# Substitutions in a Nanobody Against an EthD Domain-Containing Protein

The target is a bacterial EthD domain-containing protein.

Target sequence: MAKSLLIALTSPASANSVEDFTTWYEETHIPEIRAVIPSVTEVSRYVLASVGNAGNDLPRFLAVYEIDDADPTAAEAALGAAMGAGQLTMTAALDGTVNPPVLQFFRGI

Starting nanobody, the first parent sequence (residues numbered sequentially along the chain): QVQLVESGGGLVQVGGSLRLSCVVSGSIFSKMVAGWYRQAPGKRREMVADIYSDGVTKYAGSVKGRFTISRDNAKKTSYLQMNNVKPEDTGVYYCRLSNWVSYWGQGTQVTVSS

Computed backbone of the complex, before any changes:
């Protein structure tokens, strides 16, 4: 069991963007997150099983980053700093408006 | 700190052309979305164009085919080429630099005269 987690709920900009979104996520986004949070040990990806999430037809994806640190405070600060400094590459395939990203850190219990 | 400076605004005749520039300091420009927004009097600020780090562009329907956004990462500069301008293109044009956080310029006036 991981000591803490970062979860990220995201949607592609459209149904037609899923391939570009997935490529960006796996080949660019996850490596950049791992560089910002070196304590990440595993990353797993999931798609929302139910249809019509959030009142629209956009797919919804979950990324789970397992963190080998019981206190995610430093990781959260590092991620916030990276976002503010423009260190994370963005894609046109990510929806930022209709079904915007949700990022949350969790401690193990 | 991040600063965005627009230039190139002014008066332009209907059907004419104008090129706006936005020079950015204090950020990692190459990874961020560069954009142009506009606001006509009494209206909300609206998107005109965005360009992503990989060169993908998005345009408002009202300007597609007439306006072109581009970027020069070495100069930390974005450009809006405005061709075949119409009276409805009149407004204050703001450059935007965004990722998870947005930065805005102070705006440059574009006035399309008939």
């Amino acid at each position: 069991m991981a000591k803490s987690l970062l979860i990220a709920l995201t949607s592609p900009a459209s149904a037609n963007s899923v391939e570009d979104f997935t490529t960006w996520y796996e080949e660019t986004h996850i490596p950049e997150i791992r560089a910002v949070i070196p304590s990440v040990t595993e990353v797993s990806r999931y798609v929302l099983a139910s249809v019509g999430n959030a009142g629209n037809d956009l797919p919804r994806f979950l990324a789970v980053y397992e963190i080998d640190d019981a206190d995610p405070t430093a990781a959260e600060a590092a991620l916030g700093a990276a976002m503010g400094a423009g260190q994370l590459t963005m894609t046109a395939a990510l929806d930022g408006t209709v079904n915007p990203p949700v990022l949350q850190f969790f401690r193990g219990i | 700190q991040v600063q965005l400076v627009e230039s190139g605004g002014g008066l332009v005749q209907v059907g004419g052309s104008l090129r706006l520039s936005c020079v950015v300091s204090g950020s990692i420009f190459s990874k961020m979305v560069a954009g142009w927004y506009r606001q006509a009097p009494g209206k909300r600020r609206e998107m005109v164009a965005d360009i992503y780090s990989d060169g993908v562009t998005k345009y408002a329907g009202s300007v597609k085919g007439r306006f072109t956004i581009s970027r020069d990462n070495a100069k930390k500069t974005s450009y809006l080429q405005m061709n075949n301008v119409k009276p409805e293109d009149t407004g204050v044009y703001y450059c935007r630099l965004s990722n998870w956080v947005s930065y805005w310029g102070q705006g440059t006036q574009v006035t399309v005269s008939s």

Both the structures and the changes in binding described here are computed by models that predict and score interfaces; none is measured.

## p.Lys31Arg/p.Val33Met

What happens when two CDR1 residues change together, Lys31 to Arg and Val33 to Met? In the parent sequence, Lys31 forms a salt bridge with target Glu32, hydrogen-bonds to the backbone of target Gln87 and rests against that residue. Val33 touches target Met90.

Result: Predicted binding is reduced, and the parent sequence stays. The variant has no reliably modelled placement, so its contacts cannot be read. Arg keeps the positive charge, so charge alone does not explain the loss; the bulkier Met33 may contribute, but the pair is not separated.

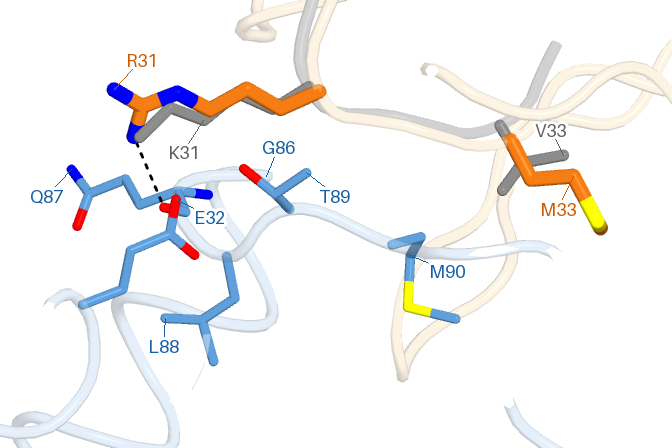
Close-up of p.Lys31Arg/p.Val33Met with target Glu32, Gln87 and Met90 among the residues drawn; old side chains are gray, new ones orange and target residues blue. Each close-up shows one of several predicted models, with close polar atoms joined by dashes; the discussion ignores those that don't recur across predictions.

## p.Lys31Leu

What if Lys31 in CDR1 becomes Leu, with nothing else altered? The lysine brings its salt bridge to target Glu32 and its hydrogen bond to the backbone of target Gln87.

Result: The modelled interface deteriorates, and the parent sequence is kept. The model gives no dependable pose for Leu31. A likely reason is that leucine's nonpolar side chain can make neither the salt bridge nor the hydrogen bond.

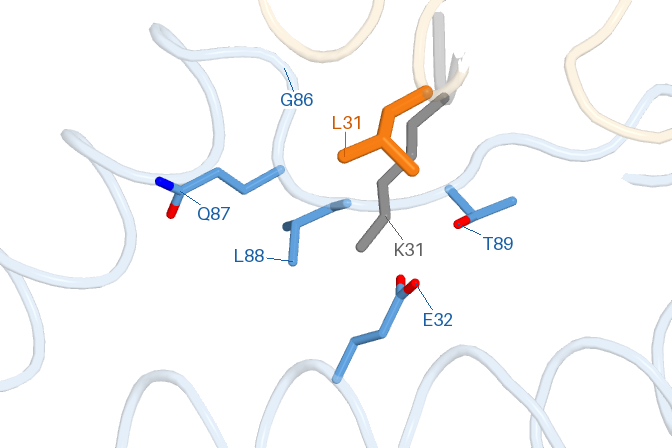
Close-up of p.Lys31Leu, laid onto the earlier design's pose, with target Glu32, Gly86, Gln87, Leu88 and Thr89.

## p.Val101Tyr

Can CDR3 position 101 take a large aromatic residue? Val101 is a small nonpolar side chain lying against target Gly84, and here Tyr replaces it.

Result: Predicted binding is reduced, so Val101 remains in the parent sequence. The new side chain's position is uncertain. Tyrosine is much larger than valine and may be hard to accommodate here.

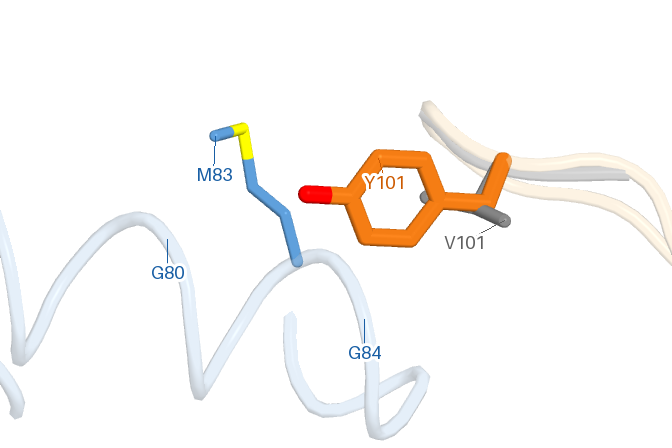
Close-up of p.Val101Tyr, laid onto the earlier design's pose, with target Gly80, Met83 and Gly84.

## p.Ser53Trp

Does a large aromatic side chain help at CDR2 position 53? Ser53 sits at the edge of the interface, with only marginal contact to target Thr89 and Met90. The substitution is Trp.

Result: The modelled interface deteriorates, and the parent sequence is unchanged. No trustworthy placement emerges for Trp53. Its bulk may disturb neighboring contacts, though the model does not show how.

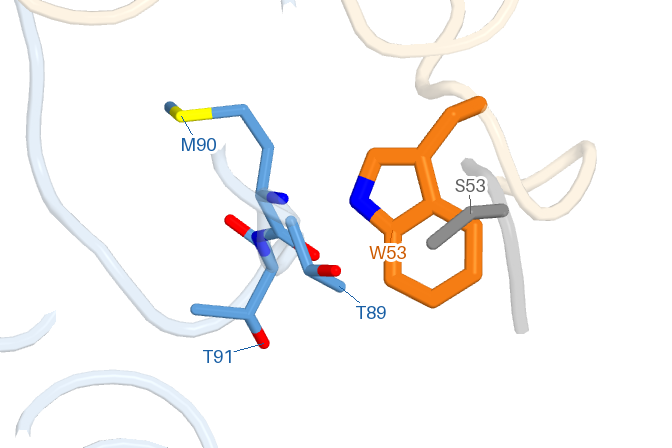
Close-up of p.Ser53Trp with target Thr89, Met90 and Thr91.

## p.Lys31Leu/p.Ser53Gly

How does Leu31 fare when Ser53 also becomes Gly? Lys31 still holds its polar contacts with target Glu32 and Gln87, while Ser53 makes only slight contact with target Thr89 and Met90.

Result: Predicted binding is reduced, and neither substitution is carried forward. The variant's pose is unreliable. The loss of lysine's polar contacts is a plausible cause, since Leu31 also scores worse alone; the share due to Gly53 is unknown.

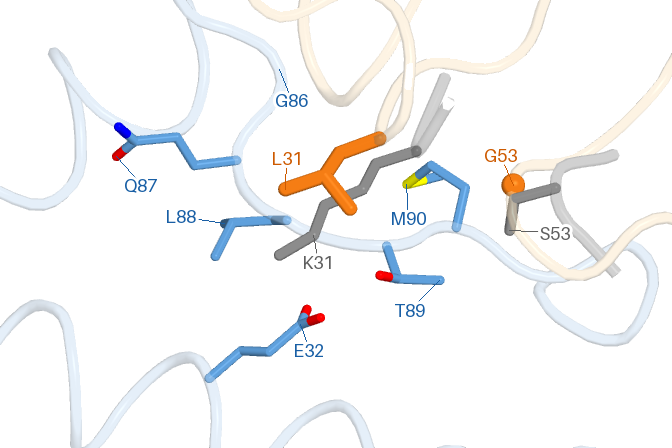
Close-up of p.Lys31Leu/p.Ser53Gly with target Glu32, Gln87, Thr89 and Met90 among the residues drawn.

## p.Ser53Gly/p.Trp100Phe

What follows when Ser53 becomes Gly and, in CDR3, Trp100 becomes Phe? Ser53 is marginal. Trp100 lies against target Met83, Leu88, Met90 and Pro101.

Result: Predicted binding is greatly improved, and this variant becomes the parent sequence. Phe100 keeps all four of those contacts and adds target Trp24, His29, Leu94 and Leu103. Asn99 now also touches Met83 and Leu88, and Tyr103 touches Gly84. Gly53 has no steady contact. Perhaps the smaller aromatic ring fits further into this largely nonpolar site, but the two substitutions are not tested apart.

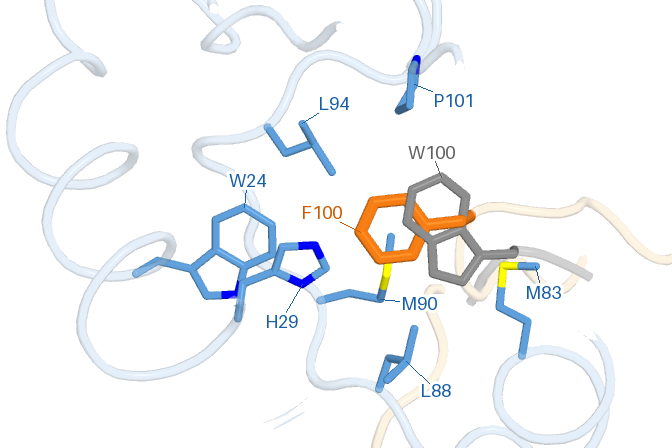
Close-up of p.Trp100Phe with target Trp24, His29, Met83, Leu88, Met90, Leu94 and Pro101.

## p.Phe100Leu/p.Val101Leu

Can leucine serve at both CDR3 positions, 100 and 101? Phe100 now touches eight target residues, from Trp24 and His29 to Leu103, while Val101 lies against target Met83.

Result: The modelled interface deteriorates, and the parent sequence stays. Leu100 retains target His29, Met83, Pro101 and Leu103 but loses Trp24, Leu88, Met90 and Leu94. Leu101 still meets Met83. Nearby, Asn99 exchanges its hydrogen bond to the backbone of Leu88 for one to the backbone of Met83, and loses contact with Gly86 and Leu88. Leucine's lack of an aromatic ring probably matters, though the variant changes both positions.

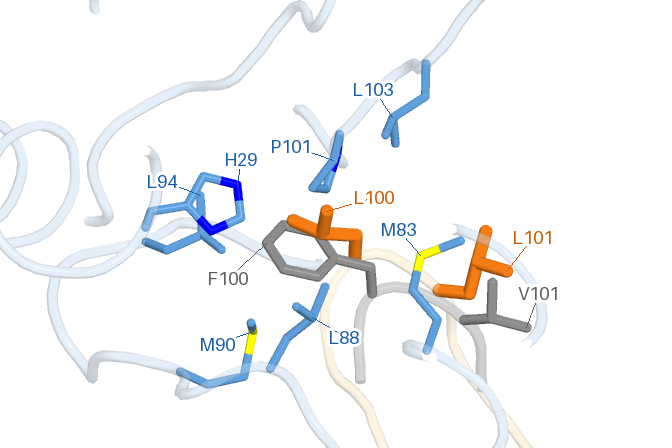
Close-up of p.Phe100Leu/p.Val101Leu with target His29, Met83, Leu88, Met90 and Leu94 among the residues drawn.

## p.Val101Ile

What does one extra carbon do at position 101? Val101 in CDR3 touches target Met83, and Ile is a slightly larger side chain of the same nonpolar kind.

Result: Predicted binding is essentially unchanged, and Val101 is retained. Ile101 makes the same contact with Met83, which fits the close similarity of the two residues.

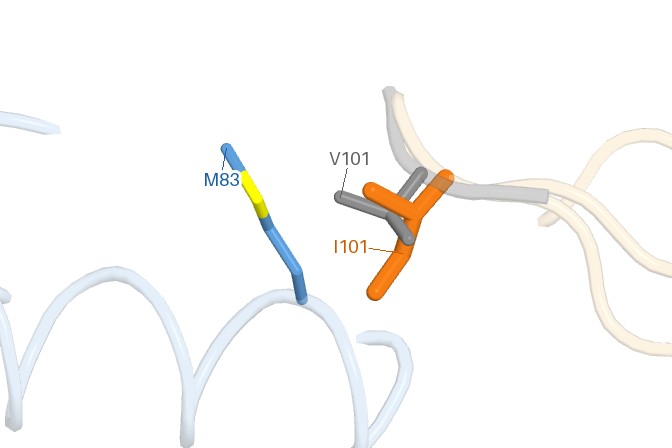
Close-up of p.Val101Ile with target Met83.

## p.Asn99Gln/p.Val101Pro

What if Asn99 lengthens to Gln while Val101 becomes Pro, both in CDR3? Asn99 touches target Met83, Gly86 and Leu88 and hydrogen-bonds to the backbone of Leu88. Val101 meets target Met83.

Result: The modelled interface deteriorates sharply, and the parent sequence stands. Neither new residue has a confident position. Proline restricts the backbone and may disturb the loop, but the longer Gln99 could be equally responsible.

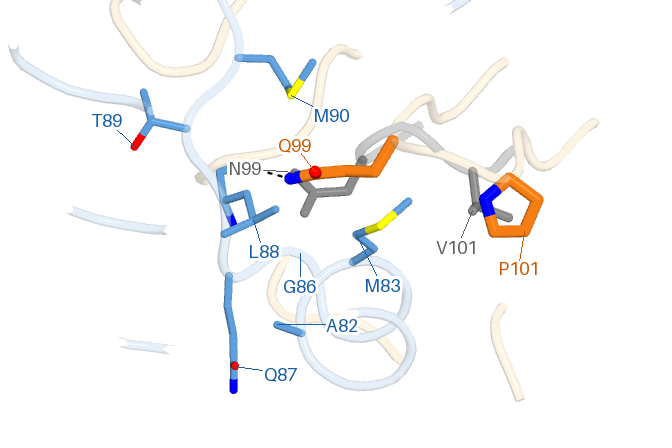
Close-up of p.Asn99Gln/p.Val101Pro with target Met83, Gly86, Leu88 and Met90 among the residues drawn.

## p.Val33Pro/p.Asn99Ser

How does the interface respond to Pro at CDR1 position 33 together with Ser at CDR3 position 99? Val33 touches target Met90. Asn99 holds its contacts with target Met83, Gly86 and Leu88, including the hydrogen bond to the backbone of Leu88.

Result: Predicted binding is greatly reduced, and the parent sequence is kept. The variant cannot be placed with confidence. Serine is shorter than asparagine and proline is rigid; either could contribute, and the pair does not tell them apart.

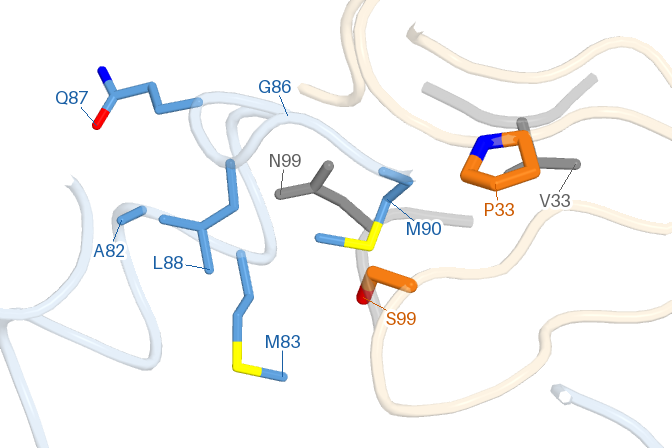
Close-up of p.Val33Pro/p.Asn99Ser with target Met83, Gly86, Leu88 and Met90 among the residues drawn.

## p.Tyr52Trp

Does a larger aromatic residue suit CDR2 position 52? Tyr52 lies against target Thr91 and Ala92, and Trp takes its place.

Result: Predicted binding is improved, and the variant becomes the parent sequence. Trp52 keeps both contacts, adds target Met90 and hydrogen-bonds to the backbone of Thr91. Binder Lys31 also gains contact with target Thr89. Trp52's broader aromatic surface and added polar contact probably account for the gain.

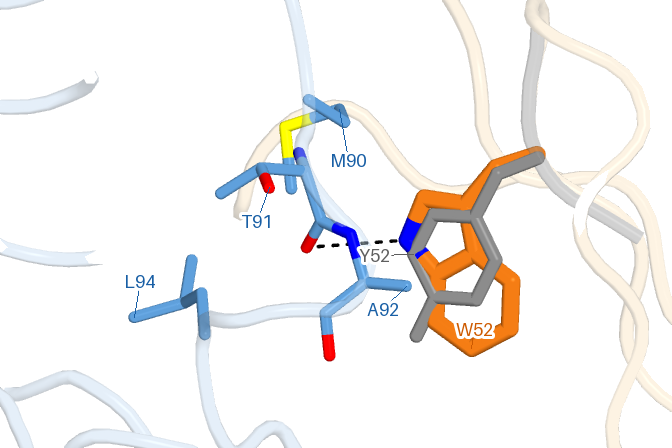
Close-up of p.Tyr52Trp with target Met90, Thr91, Ala92 and Leu94.

## p.Phe100Gly

How much does the interface depend on the side chain at position 100? In CDR3, Phe100 touches target His29, Met83, Leu88, Met90, Leu94, Pro101 and Leu103. Gly has no side chain beyond a hydrogen.

Result: The modelled interface deteriorates severely, so Phe100 stays in the parent sequence. Gly100 retains only marginal contact with target Met83 and Met90. The lost aromatic surface is the likely cause.

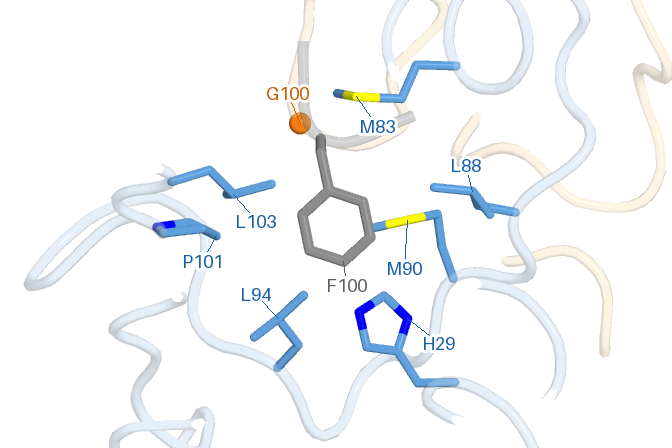
Close-up of p.Phe100Gly with target His29, Met83, Leu88, Met90, Leu94, Pro101 and Leu103.

## p.Met32Leu/p.Tyr103Arg

What changes when CDR1 Met32 becomes Leu and CDR3 Tyr103 becomes Arg? Met32 rests on target Gly86, and Tyr103 hydrogen-bonds to the backbone of target Gly84.

Result: Predicted binding falls by a large margin, and the parent sequence remains. Leu32 still touches Gly86, whereas Arg103 loses the hydrogen bond and is only marginally near Gly84. That loss may weigh more, although the substitutions are not separated.

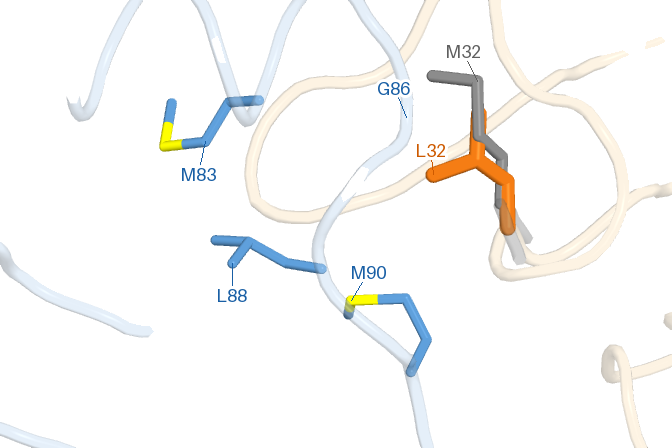
Close-up of p.Met32Leu with target Met83, Gly86, Leu88 and Met90.

## p.Lys58Leu

Does the positive charge at CDR2 position 58 matter? In the current parent sequence, Lys58 has only slight contact with target Ala13 and Ala92. Leu removes the charge.

Result: Predicted binding is about the same, and Lys58 is kept. Leu58 makes no steady contact with the target. Since the lysine contributed little contact here, a small effect is reasonable.

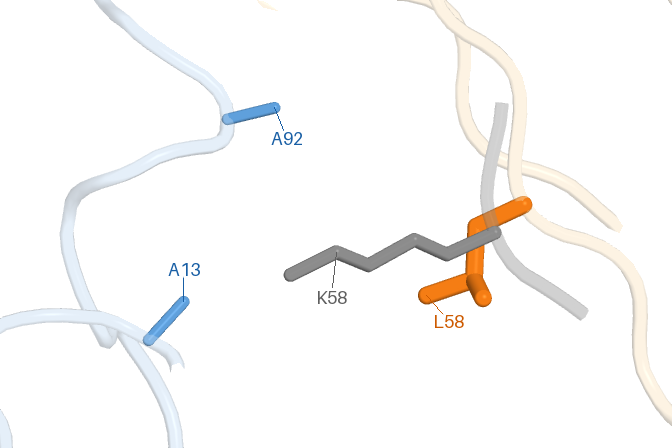
Close-up of p.Lys58Leu with target Ala13 and Ala92.

## p.Lys31Ser/p.Tyr103Trp

What if Lys31 becomes Ser in CDR1 as Tyr103 becomes Trp in CDR3? Lys31 has its salt bridge to target Glu32, its hydrogen bond to the backbone of Gln87, and contacts with Gln87, Leu88 and Thr89. Tyr103 hydrogen-bonds to the backbone of target Gly84.

Result: The modelled interface improves, and this variant becomes the parent sequence. Ser31 loses the salt bridge, but its side chain hydrogen-bonds to the backbone of target Gly86 and its own backbone pairs with that of Met90. Trp103 touches target Met83 and Gly84. Added aromatic surface and the new polar contacts may both help; their shares are unresolved.

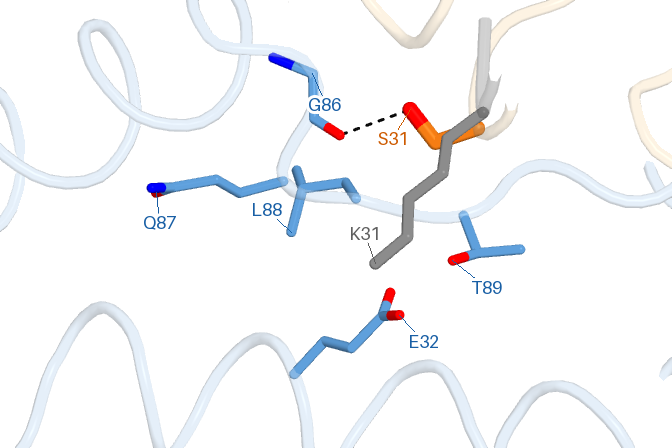
Close-up of p.Lys31Ser with target Glu32, Gly86, Gln87, Leu88 and Thr89.

## p.Met32Tyr/p.Trp103Tyr

How does a tyrosine at each of positions 32 and 103 compare? CDR1 Met32 touches target Gly86, while CDR3 Trp103 meets target Met83 and Gly84.

Result: Predicted binding is greatly reduced, and both substitutions are dropped. No reliable pose is available. Earlier parent sequences carried Tyr103, so its return may not account for the whole loss; bulky Tyr32 is a possible contributor.

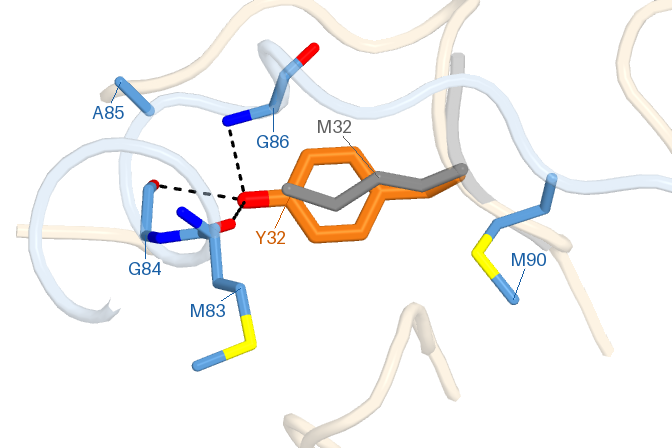
Close-up of p.Met32Tyr with target Met83, Gly84, Ala85, Gly86 and Met90.

## p.Ser98Phe/p.Asn99Ser

What do Phe at position 98 and Ser at position 99 do to CDR3? Ser98 only grazes target Met90. Asn99 touches target Met83 and Met90 and hydrogen-bonds to the backbone of Met83.

Result: The modelled interface deteriorates markedly, and the parent sequence stays. Phe98 gains target Met90, Gly96 and Pro101, and Ser99 keeps the hydrogen bond but loses Met90. Elsewhere, binder Tyr37 and Arg96 gain hydrogen bonds to target Thr97 and the Gly96 backbone, and Ile28 reaches Ala85. Against that, Ser27 loses Ala85, Ser31 loses its backbone pairing with Met90, and Phe100 loses Leu103. These mixed contacts do not clearly explain so large a drop.

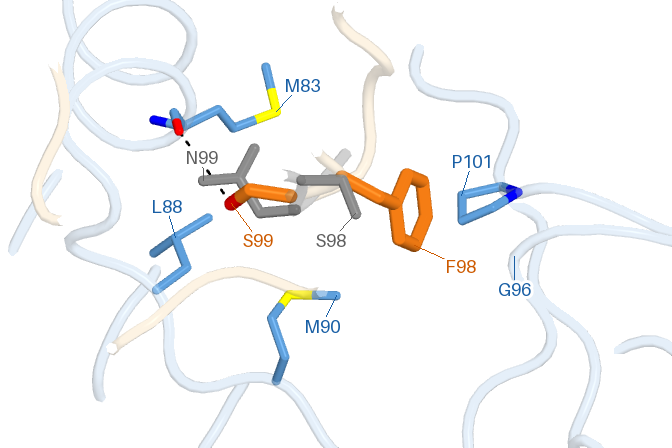
Close-up of p.Ser98Phe/p.Asn99Ser with target Met83, Leu88, Met90, Gly96 and Pro101.

## p.Phe100Gly in the current parent sequence

Does position 100 matter in the same way now that Ser31 and Trp103 are present? Phe100 touches the same seven target residues, from His29 to Leu103, and Gly again replaces it.

Result: Predicted binding is greatly reduced, and Phe100 stays. This time Gly100 has no dependable placement at all. Removal of the aromatic side chain remains the simplest explanation.

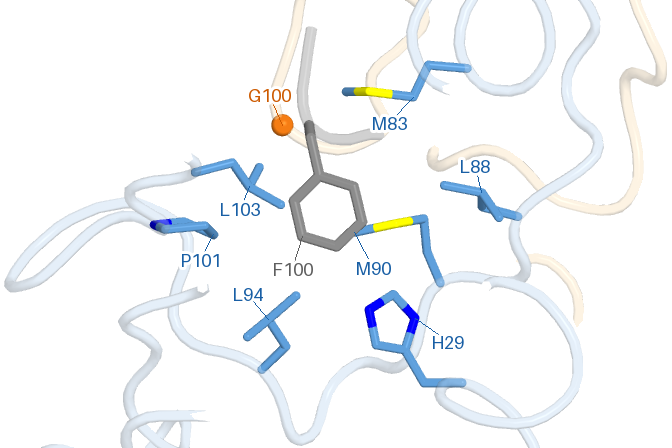
Close-up of p.Phe100Gly in the later parent sequence with target His29, Met83, Leu88, Met90, Leu94, Pro101 and Leu103.

## p.Ser31Glu/p.Phe100Ile

What happens when Ser31 in CDR1 becomes Glu and Phe100 in CDR3 becomes Ile? Ser31 has its hydrogen bonds with target Gly86 and Met90, and Phe100 its broad nonpolar contacts.

Result: The modelled interface deteriorates greatly, and the parent sequence is retained. The variant's contacts are unresolved. Ile100 lacks an aromatic ring, and Glu31 could bring a negative charge near target Glu32; either may contribute.

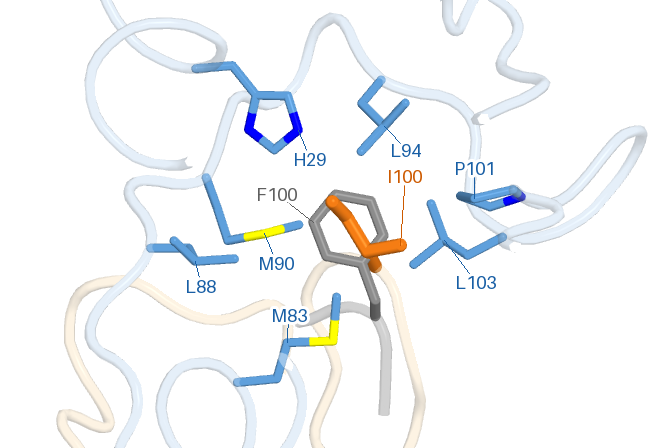
Close-up of p.Phe100Ile with target His29, Met83, Leu88, Met90, Leu94, Pro101 and Leu103.

## The final design

The best design overall is the parent sequence left by p.Lys31Ser/p.Tyr103Trp. It also carries p.Ser53Gly, p.Tyr52Trp and p.Trp100Phe, and its predicted binding is far better than the starting design's. Whether it truly binds is unknown.

Final sequence: QVQLVESGGGLVQVGGSLRLSCVVSGSIFSSMVAGWYRQAPGKRREMVADIWGDGVTKYAGSVKGRFTISRDNAKKTSYLQMNNVKPEDTGVYYCRLSNFVSWWGQGTQVTVSS

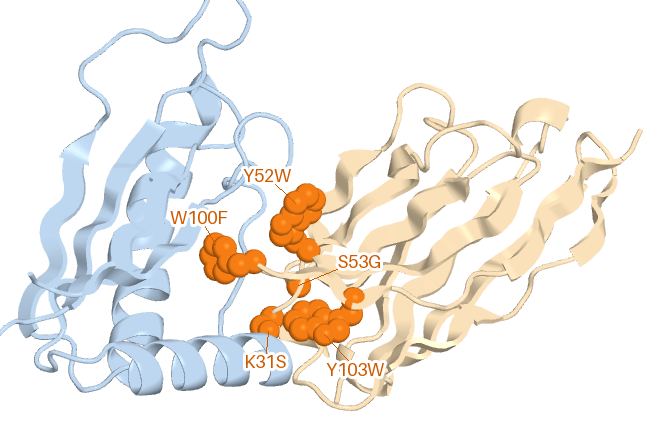
The whole final complex, with the target pale blue, the binder pale orange and the side chains that differ from the start as orange spheres.

## What this target wants from a binder

The predictions favor a nonpolar, aromatic-rich CDR3 against target Met83, Leu88, Met90 and Pro101. Position 100 is central: Phe is preferred, Gly is strongly disfavored in two parent sequences, and Leu and Ile appear only in losing pairs. Position 101 suits a compact nonpolar residue, Val or Ile; Tyr is worse. At 103, Trp appears in an improved pair and Arg in a much weaker one.

In CDR2, Trp52 is the clearest single gain, meeting Met90, Thr91 and Ala92. Trp does not transfer to neighboring position 53, where Gly is accepted in the final design. Position 58 tolerates losing its charge.

In CDR1, small, polar Ser31 works alongside Trp103, while Leu31 is unfavorable in the starting design. Met32 and Val33 are best left alone on present evidence, as is Asn99 in CDR3, with its hydrogen bond to the target backbone. Their replacements were tried only in losing pairs, so the blame at each position remains uncertain.